The target was the inhibitor I9 domain-containing protein from Hanseniaspora.

Target sequence: MSFAANDFKTILLTFKDSSAAETFKKQASKLNGEIVHEYSLIKGLAVKVPKSLNLDSLKDNKDHGIVHVEEDQEVKTST

Starting nanobody, numbered sequentially along the chain: QVQLVESGGGLVQPGGSLRLSCAASGISISGEYMGWYRQAPGKQRELVARSLLGGYTEYADSVKGRFTISRDNDKSTVYLQMNSLKPEDTAVYYCNIIIIYRRGFRLGESWGQGTQVTVSS

Structure prediction before any mutation:
């Protein structure tokens, strides 16, 4: 059984420095993640990941150098 | 509309110190990326320092150990403390903000008008 498109979410990860962002980019497939955009100025990556991914575990892993995680609000309309 | 106003530039002797301020209006700077760039005559504008999220910072190699960026989110202000100034630090210093639009994570960018820093004996 494969994941449907609605089983994924896009998150913004921001990192402590460029080195951490580059290292994560090379390892994104281990999280079943797809890099959809790179933001070199803010040391950030937009990544499509399974909705089942535990974001708290992702941020708590100090080896990644992640300092902030946000979910994309594009599919949610404003009030 | 976002406006950035730099202040604190001036003339200083080598080895001296200056503190630049950049006040932002029209936006809260909490959660945004604030930075300082500089441009010397005949040179391209270069990053000097950027305040990242989580208290992390980025510095050009030429200023590490001498310059410190900091911010006060309550005052919507970012600072650049410049110590041990050298003639090669002479430039117009520009404040910059990078805004992340949460729908699609698109970036916006705004600049101040600049403040002159001159380091000369």
């Amino acid at each position: 059984m494969s994941f449907a498109a609605n089983d994924f979410k896009t998150i913004l990860l921001t990192f402590k420095d460029s080195s951490a962002a580059e290292t994560f980019k090379k390892q994104a497939s281990k999280l079943n993640g797809e890099i959809v955009h790179e933001y070199s100025l803010i040391k950030g990556l937009a990544v499509k990941v399974p909705k089942s991914l535990n974001l708290d575990s992702l941020k708590d892993n100090k080896d990644h150098g992640i300092v902030h995680v946000e979910e994309d609000q594009e599919v949610k309309t404003s009030t | 509309q976002v406006q950035l106003v730099e202040s604190g530039g001036g003339l200083v002797q080598p080895g001296g110190s200056l503190r630049l301020s950049c006040a932002a209006s029209g936006i809260s700077i909490s959660g945004e990326y604030m930075g300082w760039y500089r441009q010397a005559p005949g040179k391209q504008r270069e990053l000097v320092a950027r305040s990242l999220l989580g208290g992390y910072t980025e510095y050009a190699d030429s200023v590490k150990g001498r310059f410190t960026i900091s911010r006060d989110n309550d005052k919507s202000t970012v600072y650049l403390q410049m110590n041990s100034l050298k003639p090669e630090d002479t430039a117009v210093y520009y404040c910059n903000i990078i805004i992340i639009y949460r729908r699609g994570f698109r970036l916006g960018e705004s600049w101040g008008q600049g403040t002159q820093v001159t380091v000369s004996s």

All structures and binding effects described here were predicted by computation, and none was measured.

## Design 1: position 56

Relative to the parent, here the starting nanobody, lysine in place of Tyr56 made the predicted interaction weaker. The CDR2 tyrosine had rested against target Lys16 and Val67. The mutant had no reliable pose, but losing the ring and bringing a positive charge near Lys16 may both have hurt.

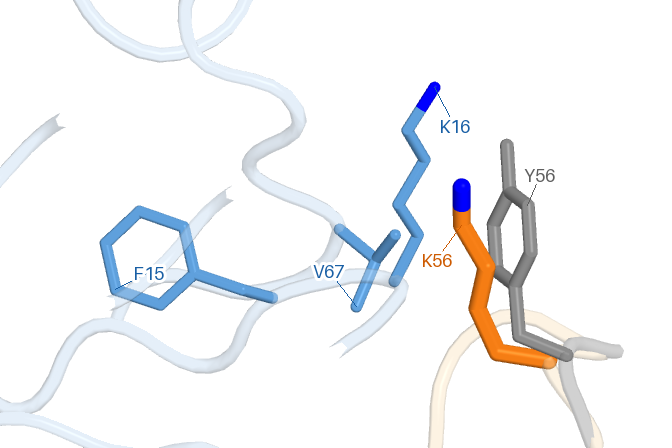
Lysine in place of Tyr56, overlaid on the parent's pose near target Lys16 and Val67, with the old side chain gray, the new orange and target residues blue. Throughout, dashed lines are the polar contacts of just the one model drawn; the text follows the consensus of the predictions, so the two can differ.

## Design 2: positions 52, 56, 102 and 109

Threonine in place of Leu52, phenylalanine in place of Tyr56, tyrosine in place of Arg102 and arginine in place of Glu109 probably left the nanobody binding less tightly, as modelled. Its placement was uncertain. Removing the salt bridge from Arg102 to target Glu70 was one plausible cost among the four mutations.

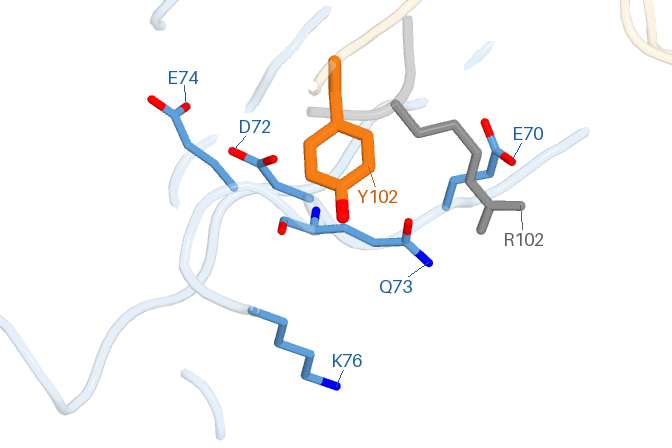
Tyrosine in place of Arg102, overlaid on the parent's pose near target Glu70 and Gln73.

## Design 3: positions 50 and 56

The change was phenylalanine in place of Arg50 and glutamate in place of Tyr56; the predicted hold was looser. Arg50 had hydrogen-bonded to the backbone of target Leu41, which a phenylalanine side chain cannot do. With no dependable pose, that loss could not be weighed against the removal of the Tyr56 ring.

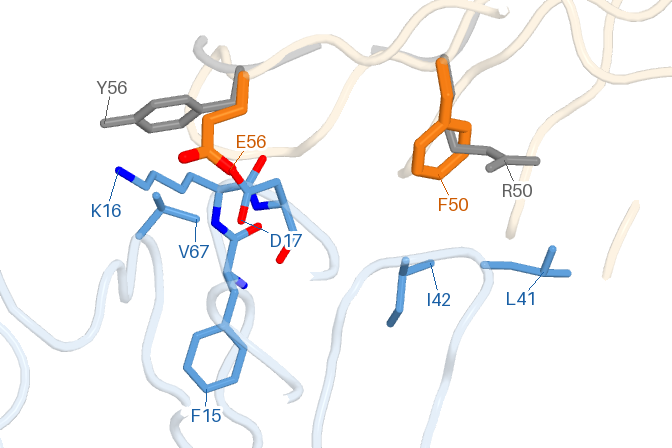
Phenylalanine in place of Arg50 and glutamate in place of Tyr56, overlaid on the parent's pose near target Lys16, Leu41 and Val67.

## Design 4: positions 103 and 104

Proline in place of Arg103, with alanine in place of Gly104, seemed to help predicted binding, and this design became the parent. The contacts did not explain the gain. Proline only grazed target Asp72 and Gln73, alanine kept the backbone hydrogen bond to Asp72, and binder Arg102 lost its backbone bond to Gln73. Both new residues restrict backbone motion, so they may have steadied CDR3.

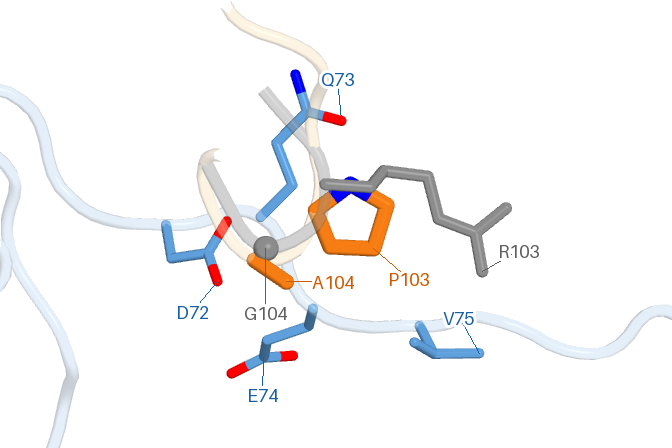
Proline in place of Arg103 and alanine in place of Gly104, beside target Asp72 to Val75.

## Design 5: positions 33, 54, 98 and 109

With phenylalanine in place of Tyr33, serine in place of Gly54, glutamine in place of Ile98 and aspartate in place of Glu109, the modelled complex was much less stable. Tyr33 had hydrogen-bonded to target Thr14 and the Ile42 backbone, while binder Ile98 lay against target Leu41 and Ile42. No clear pose emerged, but the missing hydroxyl and a polar amide on that hydrophobic patch were both suspects.

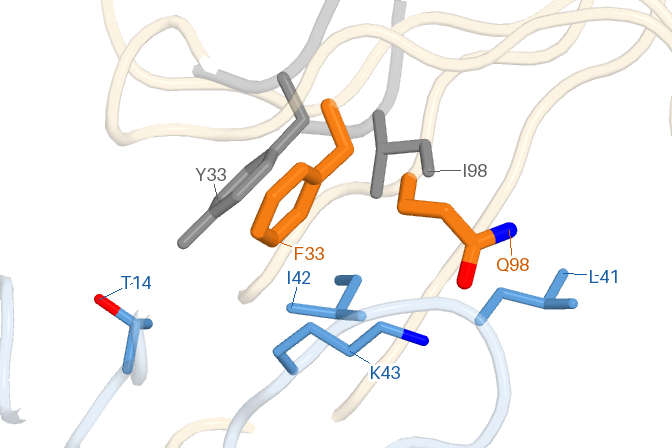
Phenylalanine in place of Tyr33 and glutamine in place of Ile98, near target Thr14, Leu41 and Ile42.

## Design 6: positions 31, 103, 104 and 108

Relative to the parent, arginine in place of both Gly31 and Pro103, glycine in place of Ala104 and glutamate in place of Gly108 made the predicted interaction far weaker. Neither replaced glycine had made steady contact, and the mutant could not be placed reliably. Undoing both mutations of design 4 may have contributed.

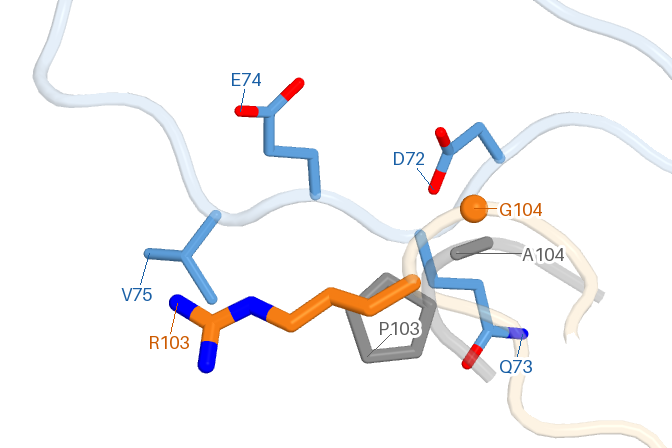
Arginine in place of Pro103 and glycine in place of Ala104, beside target Asp72 to Val75.

## Design 7: position 52

Glutamate in place of Leu52 probably left the nanobody binding more tightly, according to the prediction. Leucine had only brushed target Lys16 and Lys43, whereas glutamate formed a salt bridge with Lys43, suggesting that an acid suited this positive patch. Elsewhere, the binder's Ala104 backbone gained a hydrogen bond to target His37, although binder Ile100 lost contact with target Ile42. This design became the parent.

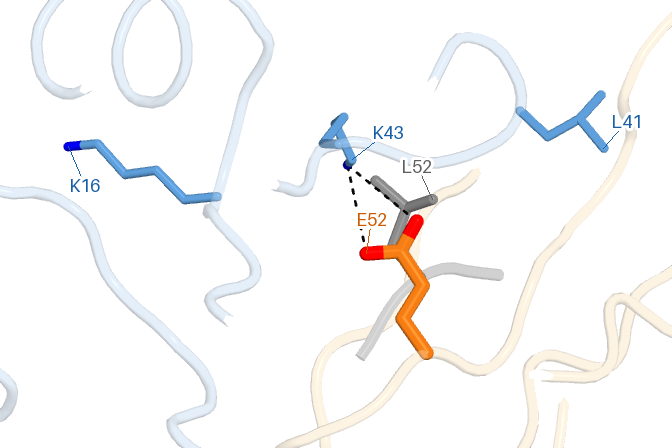
Glutamate in place of Leu52, near target Lys16, Leu41 and Lys43.

## Design 8: positions 33 and 104

The mutations were phenylalanine in place of Tyr33 and valine in place of Ala104; the computed hold was far looser. Tyr33 had touched target Ile42, and the Ala104 backbone had bonded to target His37 and Asp72. Valine branches close to the backbone and might have distorted the loop, but the pose was unresolved and the lost tyrosine hydroxyl could also have mattered.

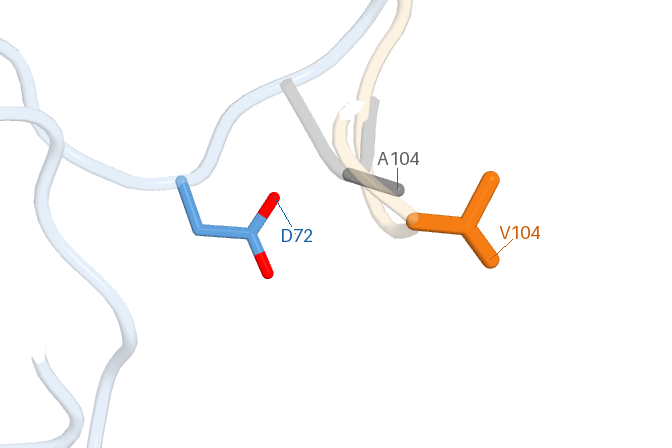
Valine in place of Ala104, beside target Asp72.

## Design 9: positions 54 and 105

Isoleucine in place of Gly54, with valine in place of Phe105, seemed to hurt predicted binding badly. Gly54 had scarcely reached the target, but Phe105 had nestled among target Thr10, Ile11, Leu12, Ala46 and Glu70 to Asp72. Valine was presumably too small to fill that site, though there was no trustworthy pose to check.

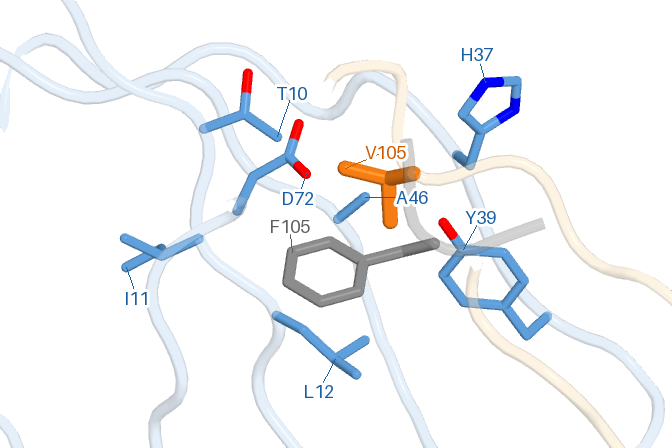
Valine in place of Phe105, among target Thr10, Leu12, Tyr39 and Ala46.

## Design 10: positions 33, 104, 105 and 109

Following the introduction of methionine in place of Tyr33, asparagine in place of Ala104, leucine in place of Phe105 and phenylalanine in place of Glu109, the modelled complex was less stable. Met33 and Asn104 preserved their predecessors' contacts. Leu105 still reached target Leu12, Ala46 and Asp72 but lost Thr10, Ile11, Glu70 and Glu71, consistent with a partly filled site. Binder positions 98 and 109 also lost contact with target Leu41.

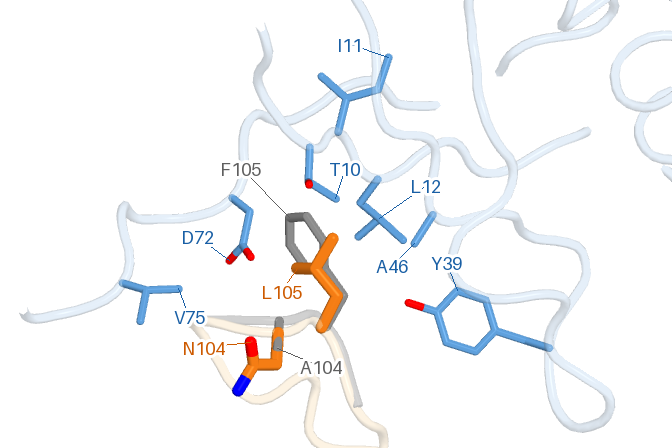
Leucine in place of Phe105 and asparagine in place of Ala104, near target Leu12, Ala46 and Asp72.

## Design 11: positions 54, 58, 102 and 106

Relative to the parent, isoleucine in place of Gly54, tyrosine in place of both Glu58 and Arg102, and histidine in place of Arg106 made the predicted interaction much weaker. The pose was uncertain, but neutral tyrosines could not have kept the salt bridges from Glu58 to target Lys43 and from Arg102 to target Glu70.

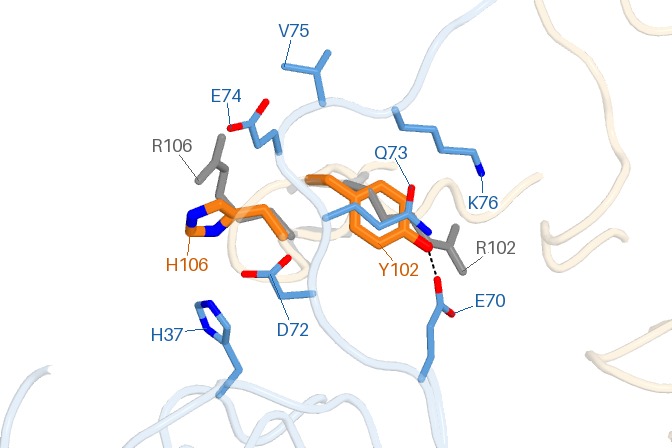
Tyrosine in place of Arg102 and histidine in place of Arg106, near target His37, Glu70 and Gln73.

## Design 12: positions 32, 56, 104 and 108

Asparagine in place of Glu32, leucine in place of Tyr56, glycine in place of Ala104 and glutamate in place of Gly108 probably left the nanobody binding more tightly, as modelled. Leu56 kept the hydrophobic contact with target Val67 but gave up Lys16. Binder Gly104 retained the backbone hydrogen bonds, and positions 32 and 108 still made no steady contact. Nothing here clearly explained the gain, and all four mutations passed into the new parent.

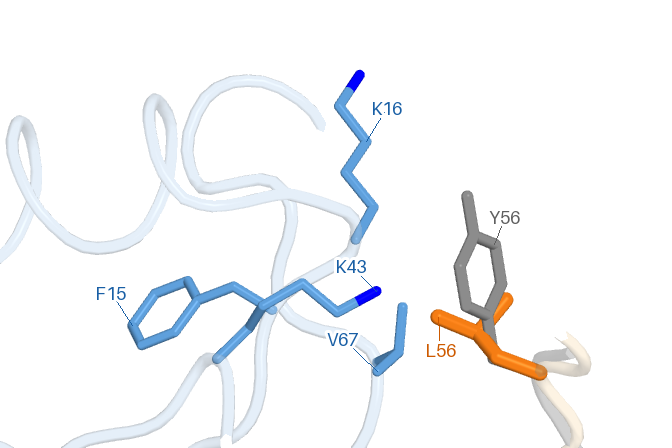
Leucine in place of Tyr56, near target Lys16 and Val67.

## Design 13: positions 28, 32, 52 and 103

The change was threonine in place of Ser28, glutamine in place of Asn32, alanine in place of Glu52 and arginine in place of Pro103; the predicted hold was much looser. The first two positions had no lasting target contact. More likely causes were that Ala52 lost the salt bridge to target Lys43, and that Arg103 traded proline's packing against target Gln73 and Val75 for a glancing touch on Asp72.

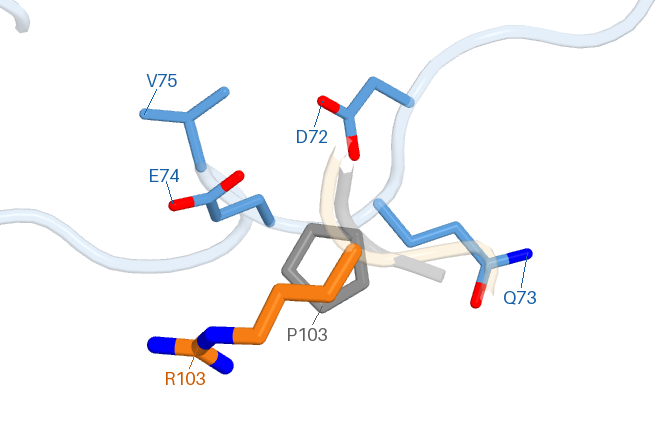
Arginine in place of Pro103, beside target Asp72, Gln73 and Val75.

## Design 14: positions 52, 56, 57 and 103

Leucine in place of Glu52, tyrosine in place of Leu56, alanine in place of Thr57 and arginine in place of Pro103 seemed to hurt predicted binding greatly. No convincing pose was found. As in design 13, the binder gave up both the acid that paired with target Lys43 and the proline, suggesting a shared cause.

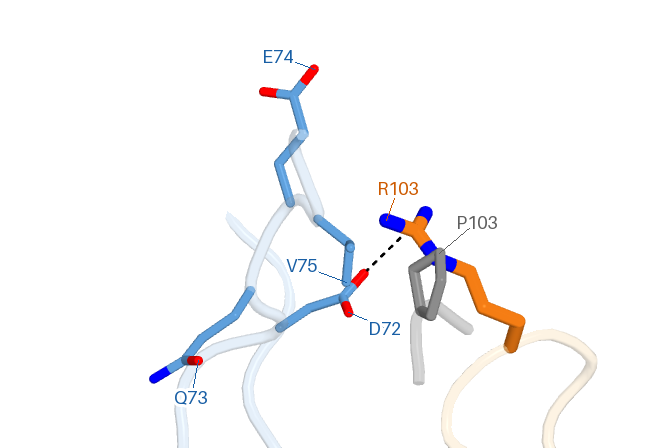
Arginine in place of Pro103, alongside target Asp72 to Val75.

## Design 15: positions 56 and 103

With tyrosine in place of Leu56 and arginine in place of Pro103, the computed complex was far less stable. Tyrosine regained contact with target Lys16. However, position 103 came away from target Gln73 and Val75, and binder Arg102 also left Gln73. This pointed toward the loss of proline, although the mutation was not isolated.

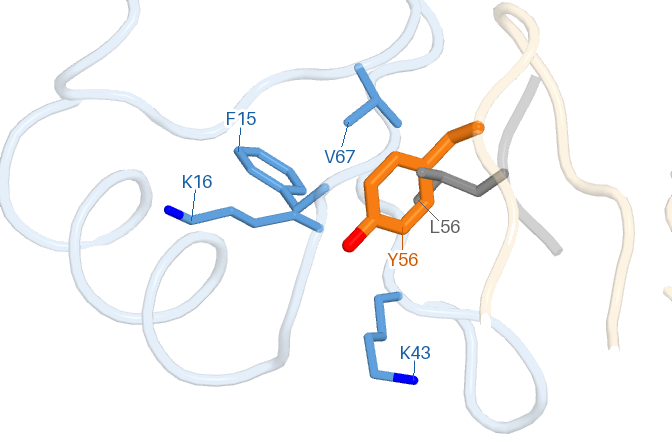
Tyrosine in place of Leu56, near target Lys16 and Val67.

## Design 16: position 53

Relative to the parent, arginine in place of Leu53 made the predicted interaction weaker. Leucine had leaned on target His68, whereas arginine hydrogen-bonded to it and formed a salt bridge with target Glu70. These new bonds may not have repaid the cost of losing nonpolar packing and stripping water from a charge, especially as binder Arg102 already paired with Glu70.

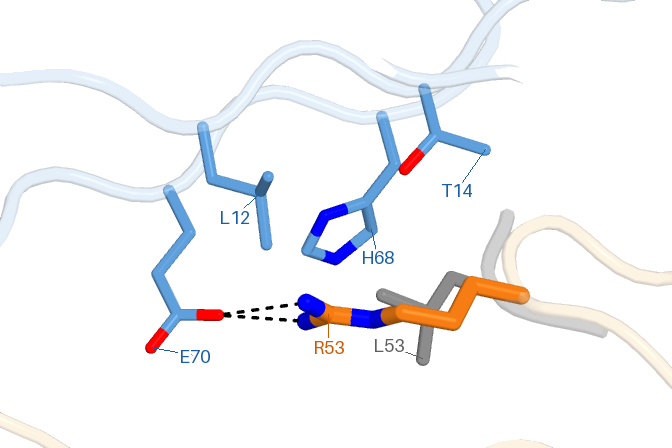
Arginine in place of Leu53, near target His68 and Glu70.

## Design 17: position 107

Phenylalanine in place of Leu107 probably left the nanobody binding much less tightly, according to the prediction. Leucine had fitted against target Tyr39 and Ile42, while the ring met Tyr39 and Leu41. Binder Ile100 gained contact with target Ile42, but the Gly104 backbone lost its hydrogen bond to target His37. The bulkier side chain may have nudged CDR3 out of position.

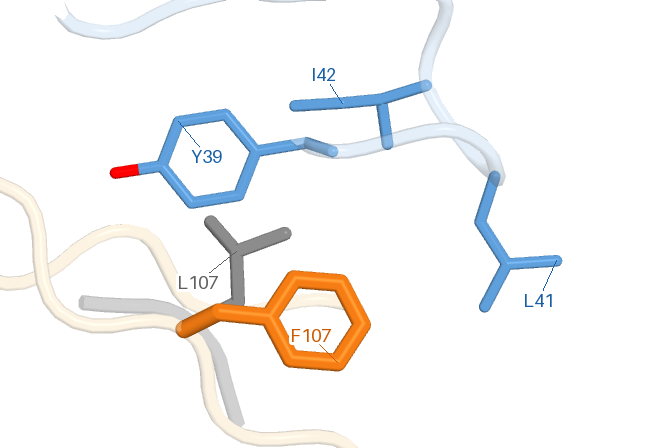
Phenylalanine in place of Leu107, near target Tyr39, Leu41 and Ile42.

## Design 18: positions 52 and 103

The mutations were leucine in place of Glu52 and arginine in place of Pro103; the predicted hold was far looser. The new contacts could not be assigned with confidence. Giving up the salt bridge to target Lys43 and proline's fit against target Gln73 and Val75 was a plausible explanation.

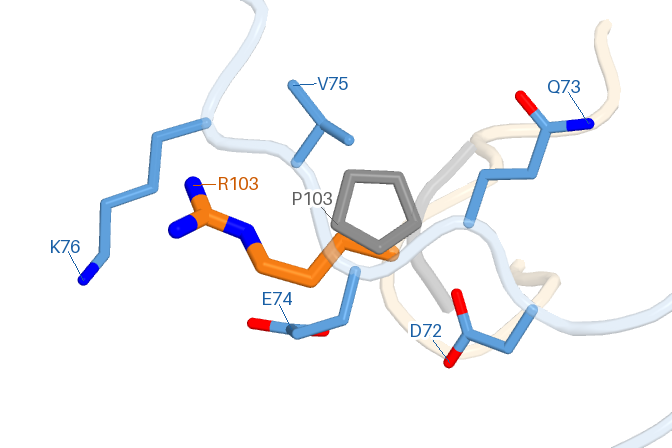
Arginine in place of Pro103, beside target Asp72 to Lys76.

## The best design and its interface

Design 12 was the best overall, with far stronger predicted binding than the starting nanobody. Its retained mutations gave it Asn32, Glu52, Leu56, Pro103 and Glu108.

Final sequence: QVQLVESGGGLVQPGGSLRLSCAASGISISGNYMGWYRQAPGKQRELVARSELGGLTEYADSVKGRFTISRDNDKSTVYLQMNSLKPEDTAVYYCNIIIIYRPGFRLEESWGQGTQVTVSS

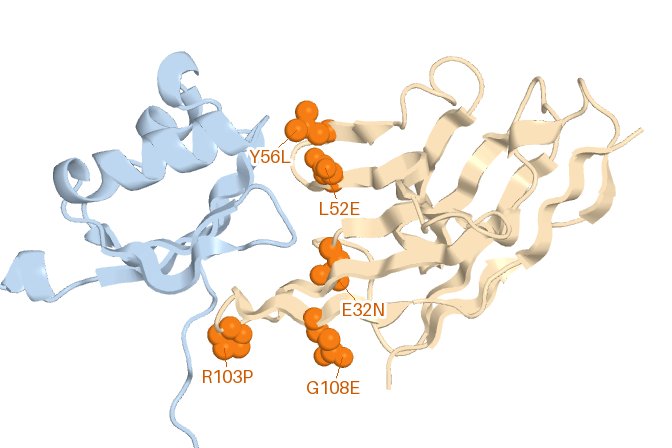
The whole final complex, with the target pale blue, the binder pale orange and side chains that differ from the start as orange spheres.

The predictions favored a closely fitted, largely hydrophobic CDR3. The aromatic Phe105 filled the site around target Leu12 and Ala46, while the aliphatic Ile98, Ile100 and Leu107, joined by Tyr33 of CDR1, covered target Leu12, Tyr39, Leu41 and Ile42. They also favored proline at binder position 103: every design that restored arginine fared much worse, though always alongside other mutations. Glycine or alanine at position 104 supported backbone hydrogen bonds to target His37 and Asp72.

Around that core, the predictions favored an acid at binder position 52 facing target Lys43, the only gain traced to a single mutation. The preferred interface also paired binder Arg102 with target Glu70 and set leucines at positions 53 and 56 against target His68 and Val67. The predictions argued directly against arginine at binder position 53 and phenylalanine at 107, where new contacts came with weaker computed binding, and against lysine at 56. Less directly, they argued against shrinking Phe105 or replacing Tyr33 or Arg102.